# Nanobody design against a Streptomyces CATRA-associated small protein

A histidine, set between two arginines along a helix, is the landmark of this site on the CATRA-Associated Small Protein domain-containing protein from an unclassified Streptomyces. The binder is a nanobody (VHH). None of the designs has been made or assayed, so all structures and binding effects are computed.

Target, possibly one domain of the protein: MDMLDAVRHWRLTPSGWARVQEALQELEAALQAEDERRVHRATALVGLCGPTRVGSSLSPGLDEPEAPPPSTLEIINRIVRRIAPDEETVPADDGR

Starting nanobody: QVQLVESGGGLVQAGGSLRLSCAASGYTDSNTHFGWFRQAPGKEREGVAAMLDDESDILYADSVKGRFTISRDKGKNTVYLQMDSLKPEDTATYYCAAMRIIGLVDLEFQWGQGTQVTVSS

Here is the predicted structure of the unmutated complex.
């Protein structure tokens, strides 16, 4: 849960988001299949693809980091609904 | 819990090589994965390389692909980062991290204290 909330605030290059989206798609599939090993691997891949202290250290002016694409947010929302159906899905940040 | 100690940093000329080691002690299990991160002065910490515990996937930052290699000695819970063809922009404090899966879809990070790598031109 905390990781998925953090992803909504990440800023990554477009290629970074492509990797994150692939990992989230695998996570969703693993959850649907109830395959614990696949869930753990997909969760680790999301964390490894993300910035978790990576920040904006990429080369300036080449690939600009950007907020999550709408397609990525939709995957996150589906996963959250599956694992915590009482949780509110959030297309935007709570602020701070 | 797991404790991480990095070693192998130092001063090296551009084009040179260093091998970093990360010794993990304490409890680890199949939900514990390892990575290398670095932080240059005035910049945010960035991921450099990471490996799943079962080695099913290895990730590198684009800036280090082909020059850095992550590897592991499972018998000693030691993770290595072989750094070849070093450039001045690789100058940073390098951190080992242990990543554990918590619950269903969450990660917990534990960090080492870091080791300095300085690459002179």
């Amino acid at each position: 849960m905390d990781m998925l909330d953090a992803v909504r605030h990440w800023r990554l290059t477009p290629s970074g988001w492509a990797r994150v989206q692939e990992a989230l798609q695998e996570l969703e599939a693993a959850l649907q299949a109830e395959d614990e090993r696949r869930v753990h691997r997909a969760t680790a891949l999301v964390g490894l693809c993300g910035p978790t202290r990576v920040g904006s250290s990429l080369s300036p002016g080449l690939d600009e980091p950007e907020a999550p694409p709408p397609s990525t947010l939709e995957i996150i929302n589906r996963i959250v609904r599956r694992i915590a159906p009482d949780e509110e899905t959030v297309p935007a940040d709570d602020g701070r | 819990q797991v404790q991480l100690v990095e070693s192998g940093g130092g001063l090296v000329q551009a084009g040179g090589s260093l091998r970093l080691s990360c010794a993990a002690s304490g409890y680890t299990d199949s939900n514990t994965h390892f990575g290398w991160f670095r932080q240059a002065p005035g910049k945010e910490r960035e991921g450099v390389a990471a490996m799943l515990d079962d080695e099913s996937d290895i990730l590198y930052a684009d800036s280090v692909k082909g020059r850095f290699t992550i590897s592991r000695d499972k018998g000693k819970n030691t993770v290595y980062l072989q750094m070849d063809s070093l450039k001045p922009e690789d100058t940073a404090t390098y951190y080992c991290a242990a990543m554990r899966i918590i619950g269903l879809v969450d990660l917990e990070f534990q960090w080492g204290q870091g080791t300095q790598v300085t690459v002179s031109s």

Numbering is sequential along each chain, without an antibody scheme. The landmark histidine is the target's H40, between R37 and R41. At the start, the nanobody's CDR2 lies against target R37, R41, L45 and L48. Its CDR3 reaches target H40 and T43, the N-terminus, and a hydrophobic patch of L4, L27, L31 and I83. Substitutions are always in the nanobody, and each round builds on the best design so far.

## Round 1: L52->M and I101->T

L52 in CDR2 rests on target R41, and I101 in CDR3 on target H40 and T43. Predicted affinity with both substitutions is about unaltered, and the starting design stays.

M52 keeps target R41 and adds A44, while T101 holds the same partners as isoleucine. Both sites seem to accept another uncharged side chain.

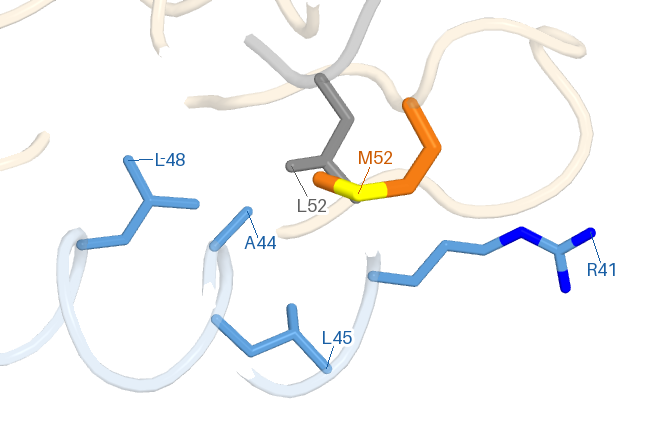
L52->M beside target R41, A44, L45 and L48, with the old side chain gray, the new one orange and the target's residues blue. Here and below, any dashes link polar atoms that lie close in one sampled model; the text goes by what most predictions agree on, which may be fewer bonds.

## Round 2: L59->H and L107->F

L59 in CDR2 lies against target L45 and L48, and L107 in CDR3 against target M3 and T43. Swapped into the starting design, the pair makes little difference to modelled binding and is not kept.

H59 retains only target L45. F107 keeps target M3 and trades T43 for G47, and nanobody M99 gains target A44. The gains and losses may roughly cancel.

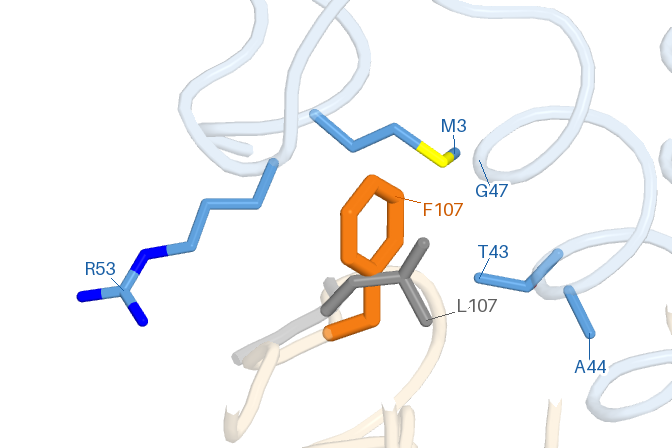
L107->F with target M3, T43, A44 and G47.

## Round 3: I101->F and V105->T

I101 meets target H40 and T43, while V105 in CDR3 sits among target L4, L27, L31 and I83. In this variant, the predicted bond with the target is stronger, and it becomes the best design so far.

F101 has the same partners, possibly covering the histidine better with its flat ring. T105 touches only target L27 and L31. Nanobody G47 gains a backbone hydrogen bond with target L48, L52 reaches target A44, and the salt bridge to target R37 passes from D54 to D57. Nanobody N31 and L104 lose target H40 and I83, respectively. With so much rearranged, neither substitution can take sole credit.

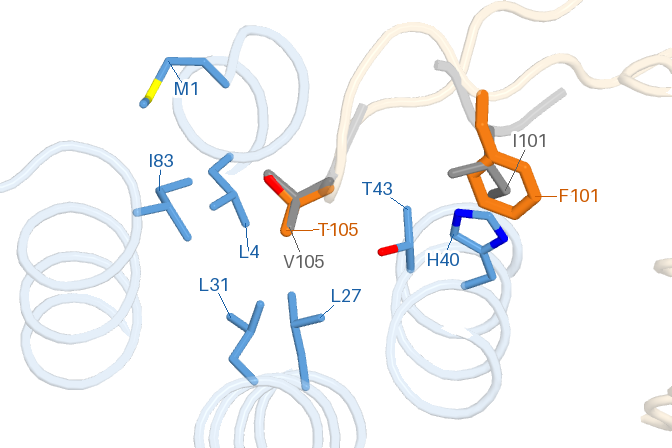
V105->T and I101->F with target L4, L27, L31, H40, T43 and I83.

## Round 4: L52->T and L107->F

L52 now contacts target R41 and A44, and L107 contacts target T43. Against the best design so far, the pair is predicted to be far weaker and is dropped.

No reliable binding arrangement emerges, so contacts cannot explain the loss. F107 was tolerated in round 2, which suggests that T52, the combination or the changed background is responsible.

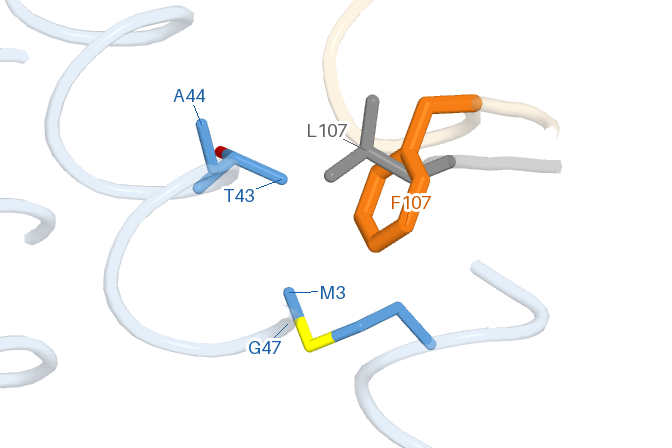
L107->F near target M3, T43, A44 and G47.

## Round 5: D29->S and T105->V

D29 in CDR1 has no lasting partner on the target, and T105 lies against target L27 and L31. Predicted affinity is reduced, so neither substitution is kept.

S29 stays out of contact. V105 touches target L4, L27 and I83, while nanobody L104 and D106 gain target I83 and M1, respectively. The added hydrophobic contact does not explain the decline. Threonine may suit position 105 better, though an indirect effect of S29 is possible.

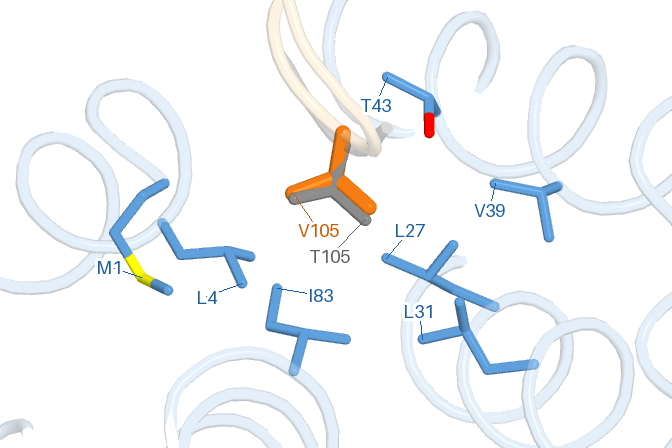
T105->V among target L4, L27, L31 and I83.

## Round 6: L52->S and D106->S

L52 rests on target R41 and A44. D106 in CDR3 lies against target D2 and M3 and hydrogen-bonds to their backbone, which puts its negative charge near that of D2. These substitutions leave modelled binding about the same and are not carried forward.

The nanobody shifts position. S52 loses steady contact, S106 only grazes target M1 and D2, and L104 leaves target L31. However, T105 now hydrogen-bonds to target D2 and pairs backbones with M3, as L107 does with target M1. These bonds and relief from charge repulsion may offset the lost packing.

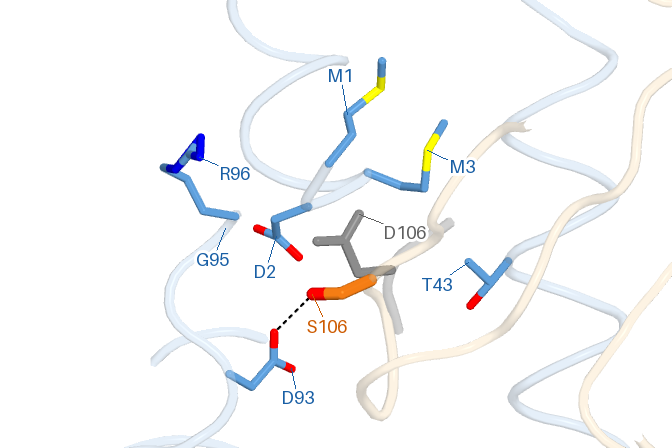
D106->S beside target M1, D2, M3 and T43.

## Round 7: S56->F and F101->K

S56 in CDR2 has a backbone hydrogen bond with target R37, and F101 covers target H40 and T43. This variant is expected to bind far more weakly than the best design so far and is discarded.

The model finds no dependable placement for it. Lysine puts a charge where uncharged side chains have packed, and phenylalanine may crowd the CDR2 loop, but the two effects cannot be separated.

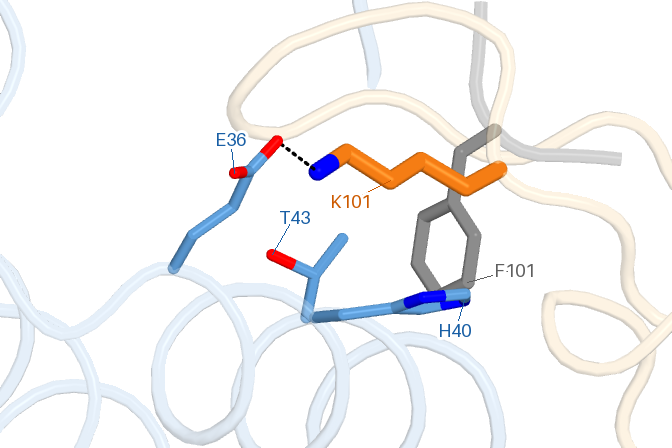
F101->K near target E36, H40 and T43.

## Round 8: L52->F and L104->A

L52 touches target R41 and A44, and L104 in CDR3 touches target L31 and V39. The pair comes out weaker in the prediction and is set aside.

F52 keeps only target A44. A104 gives up leucine's packing and has a backbone hydrogen bond with target T43 instead, while nanobody G47 loses its bond to target L48. Alanine is probably too short for the hydrophobic patch, although F52 may share the cost.

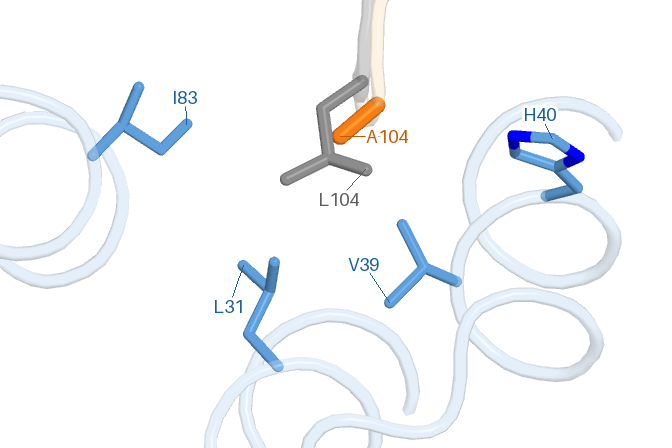
L104->A with target L31, V39, H40 and I83.

## Round 9: F101->V and T105->V

F101 lies on target H40 and T43, and T105 on target L27 and L31. Computed affinity is roughly unchanged, and the round 3 design stays.

V101 keeps both partners, V105 touches only target L27, and L104 gains target I83. Nanobody L52, D57 and L59 lose target A44, R37 and L48, respectively. The tie is surprising, since these substitutions nearly undo round 3, and the contacts do not account for it. It argues against treating either F101 or T105 as essential.

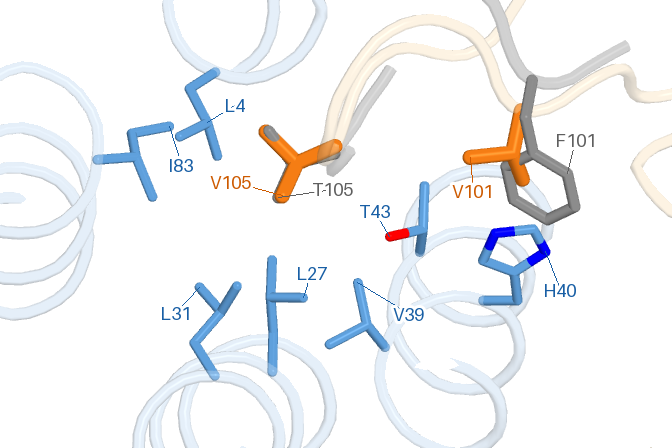
T105->V and F101->V with target L27, L31, H40 and T43.

## Round 10: S56->D and F101->L

S56 has its backbone hydrogen bond with target R37, and F101 sits against target H40 and T43. Introducing the pair severely impairs predicted binding, and it is dropped.

There is no trustworthy complex to inspect. Isoleucine, valine and threonine have all been tolerated at 101, so suspicion leans toward D56, which adds a charge to a loop already rich in acidic residues. Leucine's different shape could also matter.

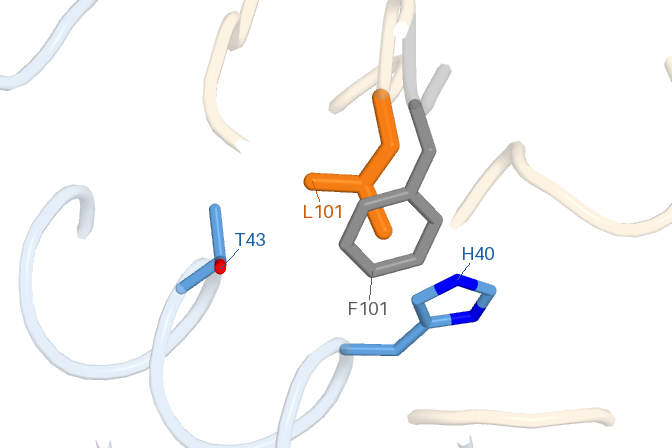
F101->L beside target H40 and T43.

## Round 11: F101->W and D106->S

F101 contacts target H40 and T43, and D106 bonds to the backbone of target D2 and M3. The variant's predicted hold on the target is weaker, so it is not kept.

Its position on the target is uncertain. Since S106 was tolerated in round 6, the likelier cause is that tryptophan is too bulky at 101.

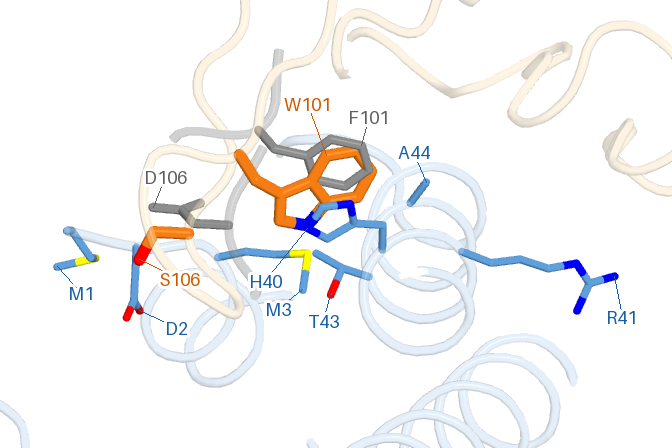
D106->S and F101->W with target M1, D2, M3, H40 and T43.

## Round 12: S56->L and D106->T

S56 has a backbone hydrogen bond with target R37, and D106 bonds to the target's N-terminal backbone, close to the charge of D2. Compared with the best design so far, the pair is predicted to be about equivalent and is not adopted.

L56 makes no lasting contact, and L104 loses target L31. T106 rests on target M1 and D2, and L107 reaches target M3. The backbone pairings of round 6 return, T105 with target M3 and L107 with target M1, suggesting that a neutral residue at 106 helps CDR3 align with the N-terminus.

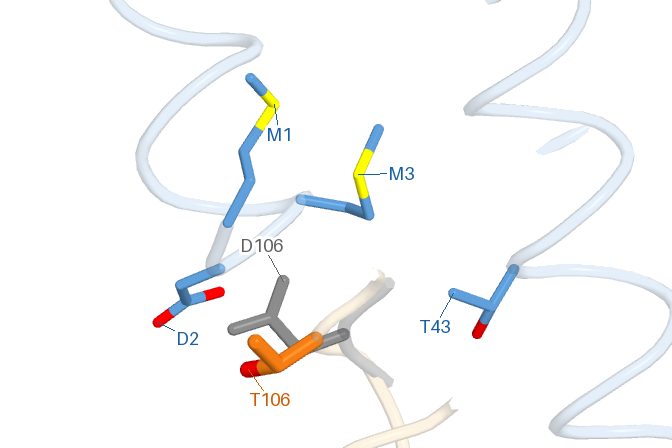
D106->T beside target M1, D2, M3 and T43.

## Round 13: L52->D and L59->F

L52 lies against target R41 and A44, and L59 against target R41, L45 and L48. Predicted affinity falls, and both substitutions are dropped.

D52 and D54 form salt bridges with target R37, but the packing at 52 disappears and F59 misses target L48. Nanobody D106 also loses its packing on target D2 and its bond to M3. The added charge pairing apparently cannot repay these combined losses.

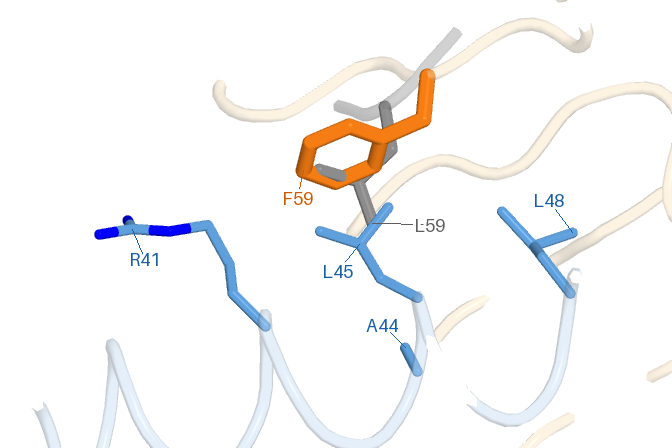
L59->F with target R41, A44, L45 and L48.

## Round 14: S56->Y and T105->W

S56 has its backbone hydrogen bond with target R37, and T105 nestles against target L27 and L31. Together, the substitutions weaken modelled binding and are not retained.

Y56 finds no steady partner, W105 touches only target I83, and L104 loses target L31. Tryptophan may be too large to settle where threonine and valine fit, though Y56 could contribute.

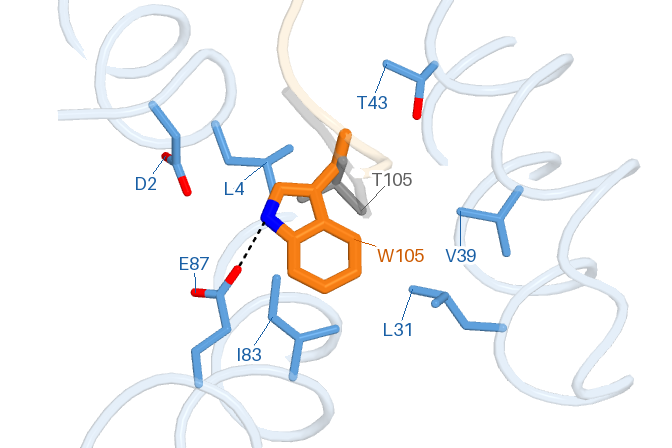
T105->W near target L4, L31, V39 and I83.

## Round 15: H33->Y and D106->S

H33 in CDR1 makes no consistent target contact, and D106 bonds to the backbone of target D2 and M3 despite the like charge on D2. This variant is predicted to bind more strongly and becomes the best design so far.

Y33 reaches target A44. S106 only brushes the N-terminus and T43 of the target, but T105 again bonds to target D2 and the M3 backbone, and L104 gains target I83. Nanobody L52 loses target A44, and D57 loses its salt bridge. Tyrosine's reach and the removal of repulsion probably work together, since S106 brought no gain with its earlier partners.

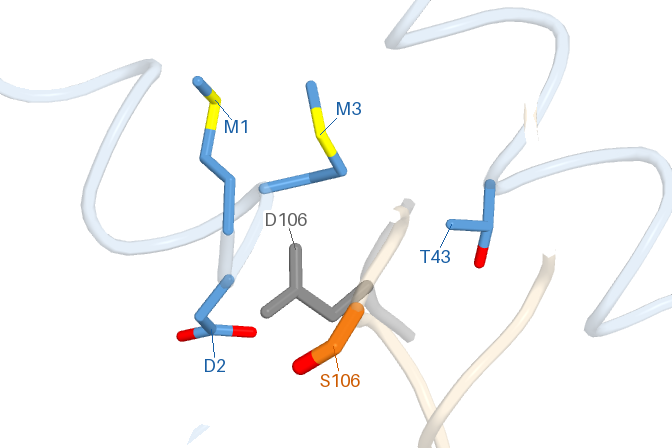
D106->S with target M1, D2, M3 and T43.

## Round 16: T28->I and E55->G

Neither T28 in CDR1 nor E55 in CDR2 is in steady contact with the target. Against the round 15 design, the pair is stronger in the prediction and is kept.

Neither new residue gains a stable partner, but nanobody D57 recovers its salt bridge with target R37. Glycine may let CDR2 bend into place, although the contacts do not show which substitution is responsible.

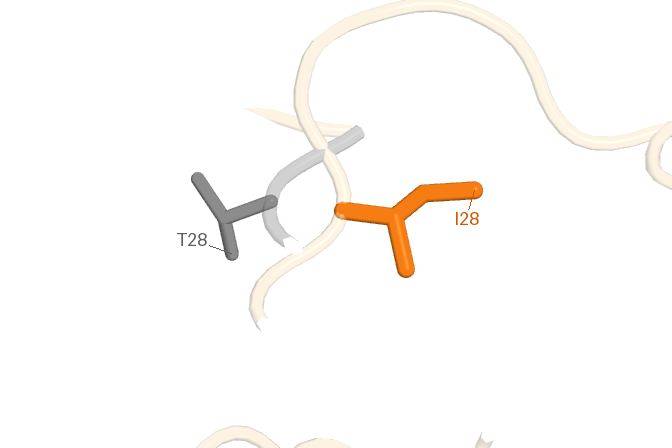
T28->I, with no target residue close enough to be drawn.

## The best design

The round 16 design is the best overall, carrying T28->I, H33->Y, E55->G, I101->F, V105->T and D106->S. Its predicted binding is far better than the starting design's, and the modelled interface is moderately confident.

Final nanobody: QVQLVESGGGLVQAGGSLRLSCAASGYIDSNTYFGWFRQAPGKEREGVAAMLDDGSDILYADSVKGRFTISRDKGKNTVYLQMDSLKPEDTATYYCAAMRFIGLTSLEFQWGQGTQVTVSS

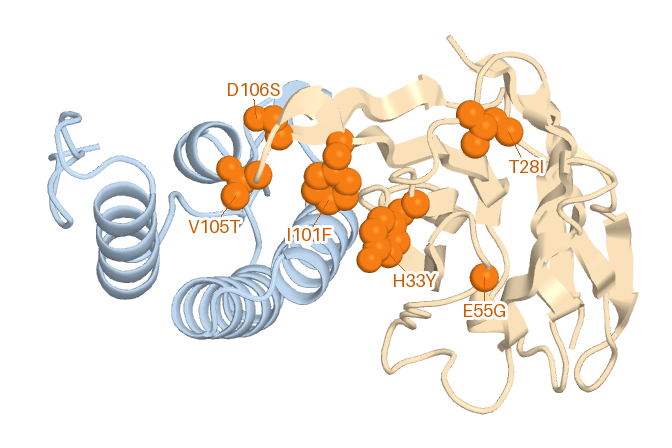
The final complex, with the target pale blue, the nanobody pale orange and side chains that differ from the start as orange spheres.

## What this target wants from a binder

The predictions favor uncharged rings against the target's H40 helix, with nanobody Y33 on H40 and A44, and F101 on H40 and T43. Valine is also tolerated at 101. Along the same helix, nanobody D57 pairs with target R37, and L59 covers target R41, A44 and L45. Nanobody F37, G47 and A50 meet target L48.

For the hydrophobic patch, the predictions favor leucine at nanobody position 104, against target V39 and I83, and a compact residue at 105, against target L4 and L27. Threonine there can also hydrogen-bond to target D2. A small neutral residue at 106 appears to help T105 and L107 pair with the target's N-terminal backbone, with nanobody L107 and F109 covering target M3 and M1.

The models suggest avoiding a negative charge beside target D2, lysine at nanobody position 101, tryptophan at 101 or 105, alanine at 104, and aromatic or acidic residues at 56. Every substitution was tried with a partner, so these single-position preferences remain inferences.